# Nanobody variants against a Rhodococcus DUF3263 protein

The target is a DUF3263 domain-containing protein from an unclassified Rhodococcus, possibly a single domain of it: MRTTPHSRETFDLVNFAAKWHPYGGASAEEIMVTFGLTPELYELRLGHALDFYRSEQLHLSQELHRNMRSFCWKRVERRERGCTRTATP

The starting binder is a nanobody, numbered sequentially along its chain: EVQLVESGGGLVQPGGSLRLSCVGSGRNFGINSVGWYRQAPGQEPEFLARIFPLGVAIYADSVKGRFTISRDLAKSTVYLQMDYLKPEDTAVYYCNALNVYNGNRAWGQGTQVTVSS

The two are predicted to dock like this:
């Protein structure tokens, strides 16, 4: 069984996301300026971090952690629904 | 360089069930999320579900409550359990690996599911 390795950048993503959560999440511009990531890649890495670590490890209340996870994964789901022109046969 | 092979498709009556399998191989498969899409002739591909390396699953609203995605990392396999199947579920089903760090995708060749009475 393989788990995804974590890094210091992972905690930085969570702290950044917590900062912007009350404002409906960070913009694509703010994400790019801060991390050099597209919103897609940012949301994937953020979602994985929010799943991997417990609220205590992230210095988040259980409520905020749950809300951030839900928000993040809902955005990932919406992006998957818009993925209609992929390299499928 | 992840490679995926789907299996478990077939013919089933309305109300029936099928379990699809997606077997993955290649470097870094364990850090890929795996999702299922389907495509009927003349239709755009439709996202169904995705499971991430630590077990979080997301579902399209159209299949929530009927389909369940699961993962066995030791066997490098992701399953899609499909219950209460309807004729409109008829399609080719594809699995897709998505690397959670770089966003790269790989696709399988697909498995046919046909729901008809």

All structures and outcomes here come from computed predictions rather than measurements.

1. Would changing the binder's Phe52 to Ser be expected to raise or lower binding? Lower it, most likely. This CDR2 ring rests against the target's Leu44 and Trp73, and with serine the model finds no reliable way to dock the binder. A small polar side chain probably cannot cover that hydrophobic patch, and the starting design remains the running best.

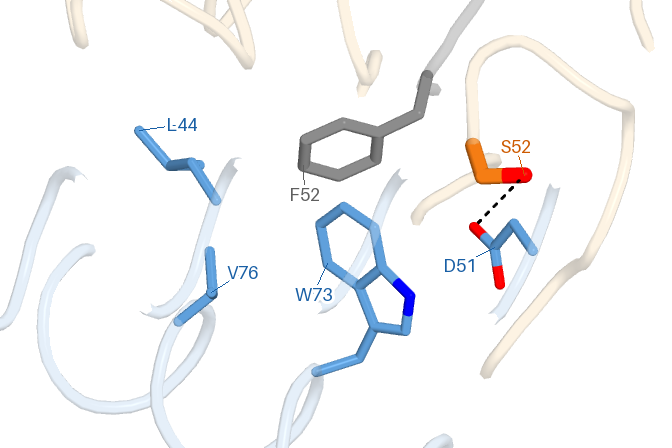
Phe52 to Ser near the target's Leu44, Asp51, Trp73 and Val76, with the old side chain gray, the new one orange and target residues blue. The close-ups each come from a single predicted structure, whose polar contacts are dashed; the text counts only contacts that most of the models share.

2. Is the Ile31 to Val variant predicted to be a stronger binder than the running best, or a weaker one? Neither; it comes out about equal. Ile31, in CDR1, has no consistent contact with the target. The shorter valine meets the target's Thr3, while the binder's framework Phe47 loses touch with the target's Arg81. These shifts may offset each other, and the substitution is not kept.

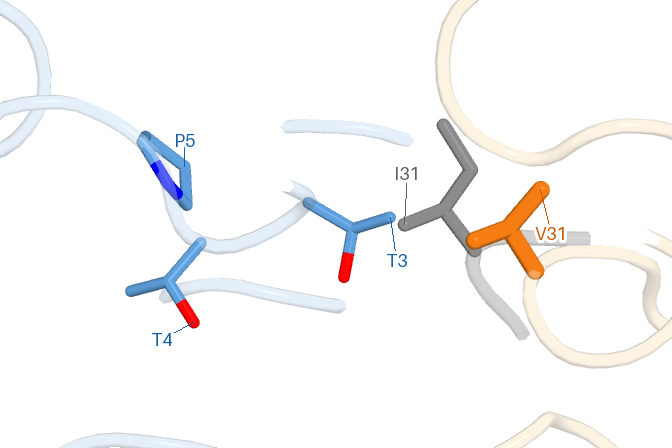
Ile31 to Val beside the target's Thr3, Thr4 and Pro5.

3. Does Tyr101 to Ile reduce how well the binder holds onto the target? Yes, the predicted hold is reduced. Tyr101, in CDR3, lies against the target's Arg45 and hydrogen-bonds to it through the backbone. Isoleucine leaves the complex uncertain. It has the same backbone groups, so the likelier loss is the flat ring, which suits the face of an arginine.

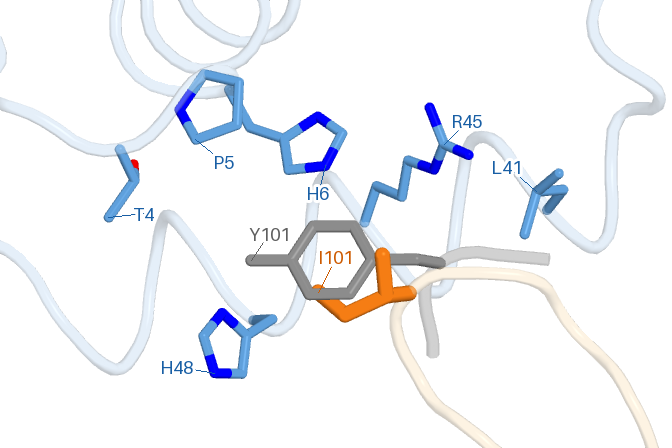
Tyr101 to Ile, with target residues including Leu41, Arg45 and His48.

4. Does Leu98 to Tyr sacrifice binding strength? Yes, predicted strength falls. The binder's Leu98, in CDR3, makes a simple hydrophobic contact with the target's Leu44, and no dependable arrangement emerges with tyrosine. The longer, stiffer side chain may not fit where the leucine does.

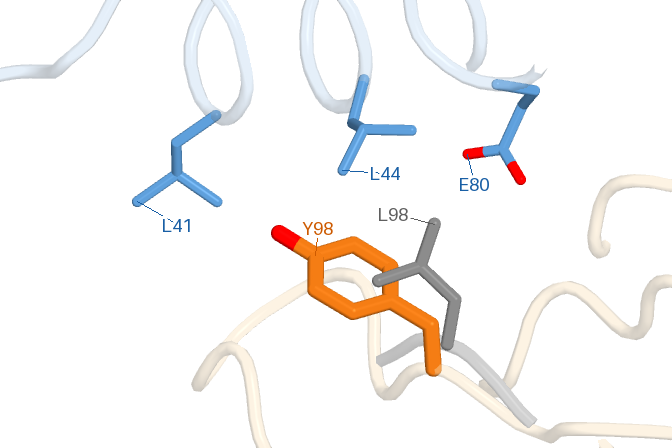
Leu98 to Tyr laid onto the earlier design's pose, near the target's Leu41, Leu44 and Glu80.

5. Would Tyr101 to Leu be a step backward for this binder? Yes, modelled binding worsens. Leucine, like isoleucine, gives no trustworthy complex in place of the tyrosine on the target's Arg45. Since the two branch at different points, branching is an unlikely explanation. The position seems to need more than hydrophobicity, perhaps the aromatic ring or its hydroxyl.

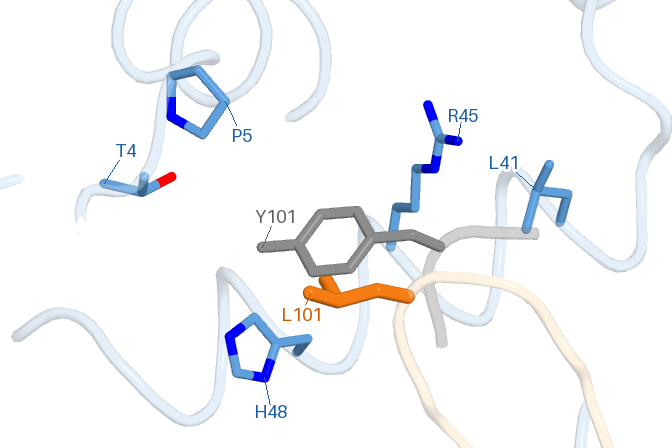
Tyr101 to Leu, with target residues including Leu41, Arg45 and His48.

6. Relative to the running best, would Asn99 to Ala be expected to raise or lower binding? Lower it, most likely. The binder's Asn99 only grazes the target's Leu44, yet the alanine variant cannot be placed with confidence. The contacts do not explain this, though the asparagine may help shape CDR3.

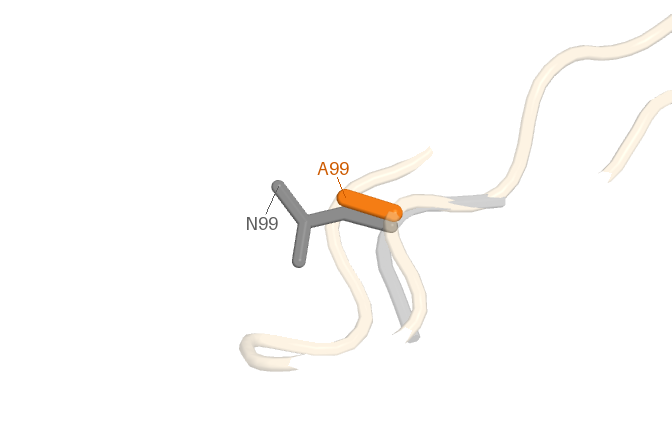
Asn99 to Ala, with no target residue close enough to be drawn.

7. Which better describes the variant combining Arg50 to Tyr and Phe52 to Val: a stronger binder or a weaker one? A weaker one, by prediction. In CDR2, Arg50 forms a salt bridge with the target's Glu80, while Phe52 covers the target's Leu44 and Trp73. With both the charge and the phenyl ring replaced, the docking becomes unreliable. Either loss could be responsible.

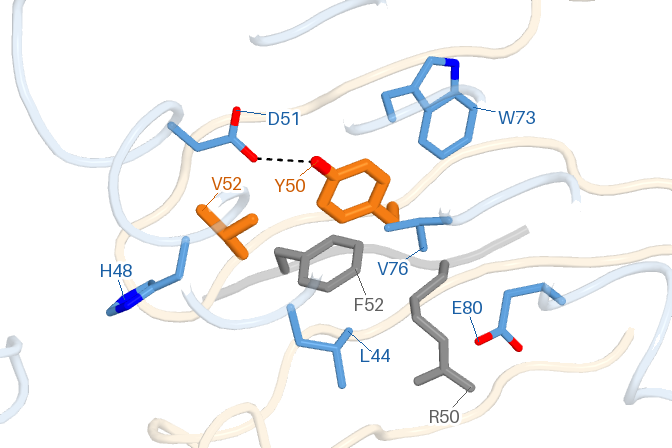
Arg50 to Tyr and Phe52 to Val, with target residues including Leu44, Trp73 and Glu80.

8. Does Ile58 to Phe loosen the binder's grip? No, the modelled grip is essentially unaffected. Ile58, in CDR2, sits on the target's Trp73, Val76 and Glu77, all along one helix. Phenylalanine keeps Trp73 and Glu77 but gives up Val76, and the binder's Asp61 is no longer close to the similarly charged Glu77. Lost packing may balance eased repulsion, and isoleucine stays.

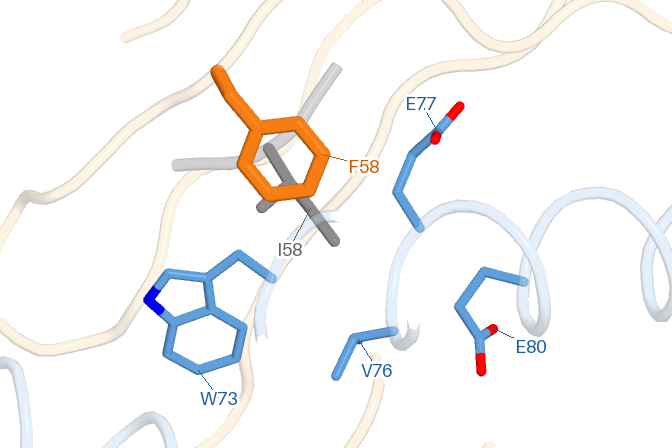
Ile58 to Phe beside the target's Trp73, Val76, Glu77 and Glu80.

9. Does Arg50 to His cost binding strength? Yes, the computed binding is weaker. Arginine both leans on the target's Glu80 and pairs with its charge, whereas histidine yields no convincing complex. Histidine is shorter and mostly uncharged at neutral pH. Here position 50 changes alone, which suggests that it needs a long, positive side chain.

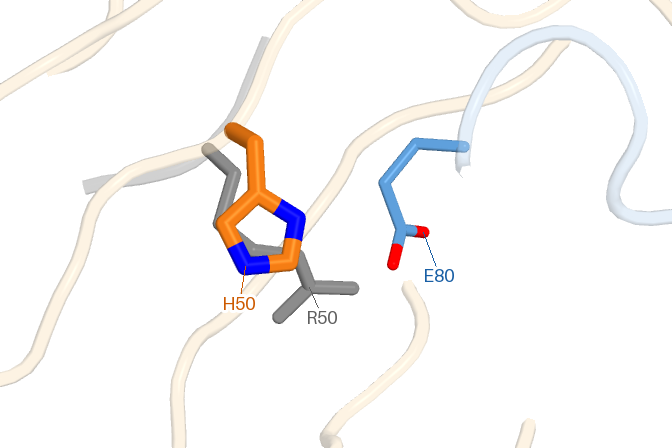
Arg50 to His beside the target's Glu80.

10. Would Pro53 to Gln be a step backward? No, the prediction is more like standing still. Proline and glutamine alike only brush the target's His48 from this CDR2 position, although the binder's Val100 gains contact with the target's Leu44. The loop apparently does not depend on proline's rigidity, but glutamine brings no clear benefit and is left behind.

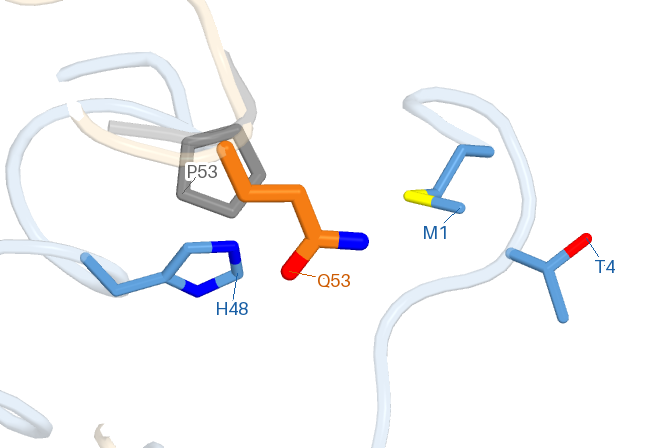
Pro53 to Gln near the target's Met1, Thr4 and His48.

11. Would Gly103 to Arg be expected to raise or lower binding? Neither; it would likely leave binding about unchanged. The CDR3 glycine has only a glancing contact with the target's Leu41. With arginine the binder docks differently, and the new side chain hydrogen-bonds to the target's Asn67 and lies against both Asn67 and the like-charged Arg66. A similar result can therefore hide a different binding arrangement. The starting design is still the running best.

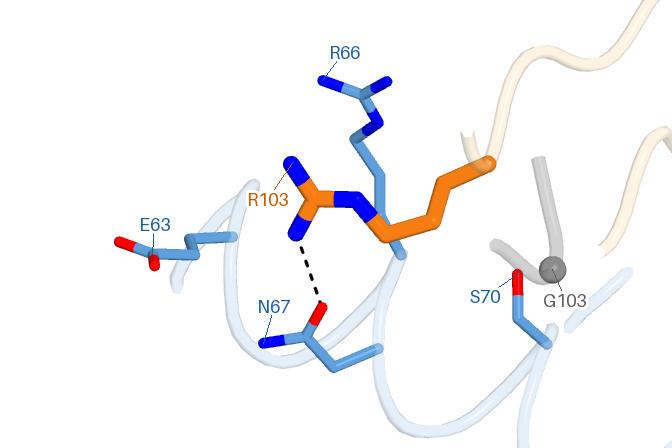
Gly103 to Arg with the old binder laid onto the new pose, near the target's Glu63, Arg66, Asn67 and Ser70.

12. Is the Gly30 to Glu variant a stronger binder than the running best, or a weaker one? A stronger binder, according to the prediction. Gly30, in CDR1, skims the target's Arg2, but the glutamate makes no lasting target contact, so a salt bridge cannot be credited. Elsewhere, the binder's Phe52 gains contact with the target's Val76. The benefit may be indirect, perhaps from a less flexible CDR1. This variant becomes the running best.

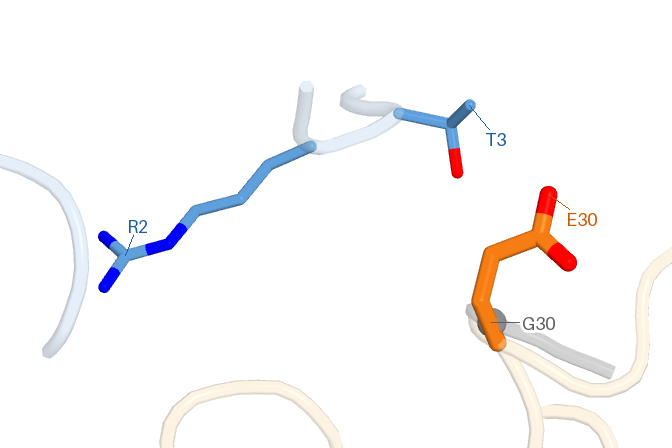
Gly30 to Glu near the target's Arg2 and Thr3.

13. Do Val56 to Arg and Asn102 to Thr together reduce the binder's hold? No, the predicted hold becomes much firmer. Val56, in CDR2, lies against the target's Asp51 and Trp73 without answering the aspartate's charge. Arginine keeps the Trp73 contact and forms a salt bridge with Asp51, despite the target's positive Arg69 nearby. In CDR3, residue 102 just brushes the target's Leu41 both before and after. The binder's Phe52 slips off the target's Leu44, and its Ile58 off Val76. The salt bridge is the most plausible source of the gain, but this variant cannot separate the substitutions. Both join Glu30 in the running best.

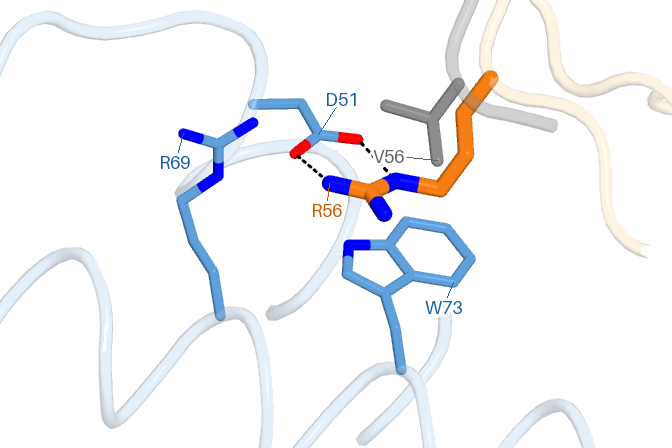
Val56 to Arg among the target's Asp51, Arg69 and Trp73.

14. Does Gly103 to Arg, made on this new running best, sacrifice binding strength? Yes, predicted strength drops sharply. Glycine again sits lightly against the target's Leu41, but this time arginine produces no credible complex. Earlier it was tolerated only with a different docking, so it may suit the original arrangement poorly, and the intervening substitutions may have closed off the alternative. A neutral result need not transfer between designs.

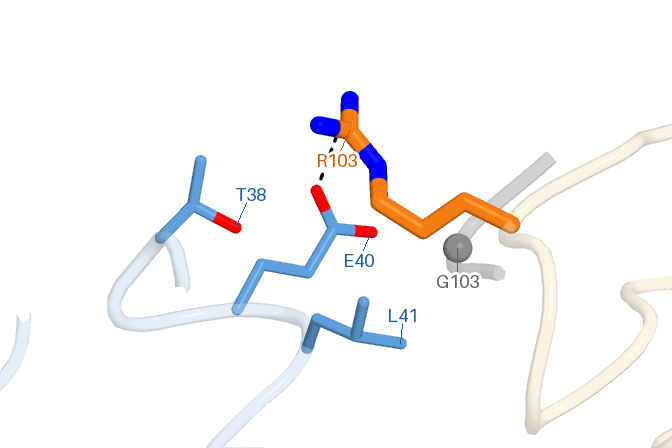
Gly103 to Arg near the target's Thr38, Glu40 and Leu41.

15. Would Arg105 to Trp be a step backward? Yes, a long one in the model. Arg105, in CDR3, forms salt bridges with the target's Glu40 and Glu80, linking separate helical stretches. Tryptophan cannot pair with those charges, and it ends up against the target's Arg69 as the binder shifts position. The arginine probably helps fix the binder's orientation.

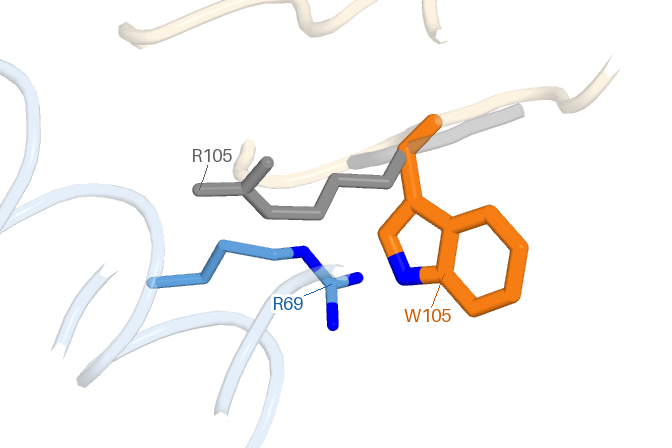
Arg105 to Trp with the old binder laid onto the new pose, beside the target's Arg69.

16. Relative to the running best, would Arg56 to Lys be expected to raise or lower binding? Lower it, most likely by a lot. Lysine still rests on the target's Trp73 and is no longer close to its Arg69, but the salt bridge to Asp51 disappears. Positive charge alone seems insufficient: arginine reaches farther and offers a broad, flat group for hydrogen bonding to a carboxylate. This supports a major role for Arg56 in the earlier paired gain.

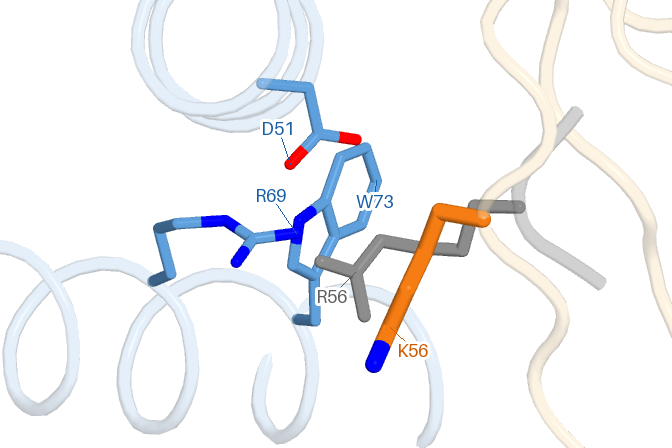
Arg56 to Lys among the target's Asp51, Arg69 and Trp73.

17. Which better describes the Val100 to Ile variant: a stronger binder or a weaker one? A stronger binder, as computed. Val100, in CDR3, hovers at the edge of the target's Leu41, Leu44, Arg45 and His48. Isoleucine, one carbon larger, settles against His48, while the binder's Tyr101 loses a hydrogen bond to that histidine. The closer fit seems to outweigh the lost bond, and Ile100 enters the running best.

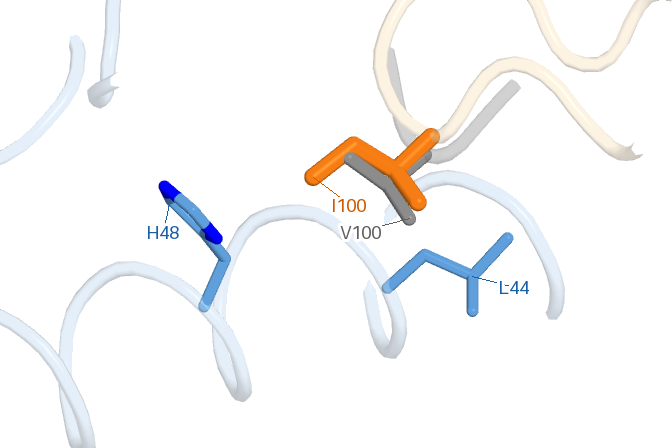
Val100 to Ile beside the target's Leu44 and His48.

18. Do Ile31 to Leu and Arg105 to Leu together weaken the hold on the target? Yes, the predicted hold is greatly reduced. The binder's Ile31 has only a faint contact with the target's Met1, whereas Arg105 bridges the target's Glu40 and Glu80. With leucine at both positions, the model cannot settle on a complex. Losing those salt bridges is the likelier cause, in line with the tryptophan variant, though a contribution from Leu31 cannot be excluded.

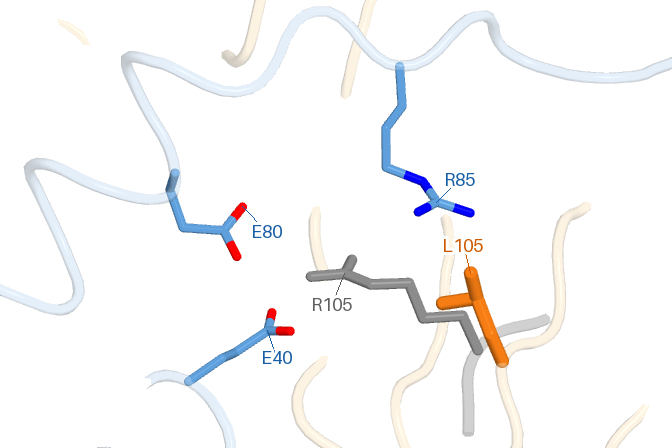
Arg105 to Leu laid onto the earlier design's pose, near the target's Glu40, Glu80 and Arg85.

The best design overall carries Gly30 to Glu, Val56 to Arg, Val100 to Ile and Asn102 to Thr. Its interface is modelled with confidence, and it is predicted to bind far better than the starting nanobody.

Its sequence is: EVQLVESGGGLVQPGGSLRLSCVGSGRNFEINSVGWYRQAPGQEPEFLARIFPLGRAIYADSVKGRFTISRDLAKSTVYLQMDYLKPEDTAVYYCNALNIYTGNRAWGQGTQVTVSS

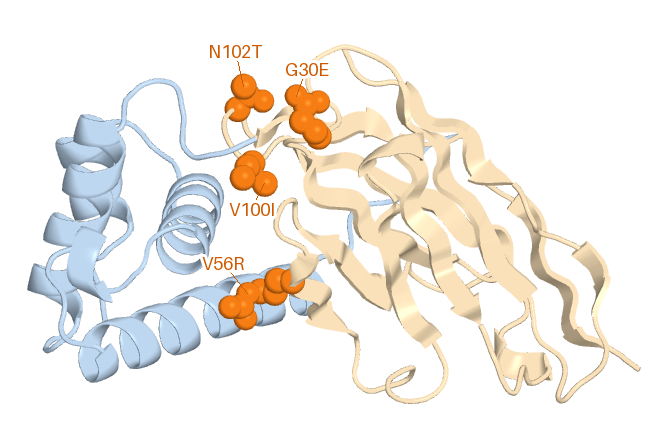
The whole final complex, with the target pale blue, the binder pale orange and side chains that differ from the start as orange spheres.

So what does this target want from a binder? The predictions favor arginines facing the acidic residues on its helices: the binder's Arg50 at Glu80, Arg105 at Glu40 and Glu80, and Arg56 at Asp51. They also favor well-fitted packing nearby, with the binder's Phe52 on the target's Leu44, Trp73 and Val76, Leu98 on Leu44, Ile100 on His48, and Tyr101 on Arg45. The nanobody framework adds to the modelled interface, with Tyr37 hydrogen-bonding to the target's Glu80, Phe47 lying on Glu80 and Arg81, and Asp61 forming a salt bridge with Arg81.

On the binder, the predictions argue against neutral replacements at 50 or 105, lysine at 56, a small side chain at 52, a bulky ring at 98 and aliphatic residues at 101. They favor keeping Glu30, Asn99 and Gly103, even though these make little direct contact. Positions 31, 53 and 58 look more forgiving, but each tolerated substitution was tested only on the starting design and would need checking again in a new one.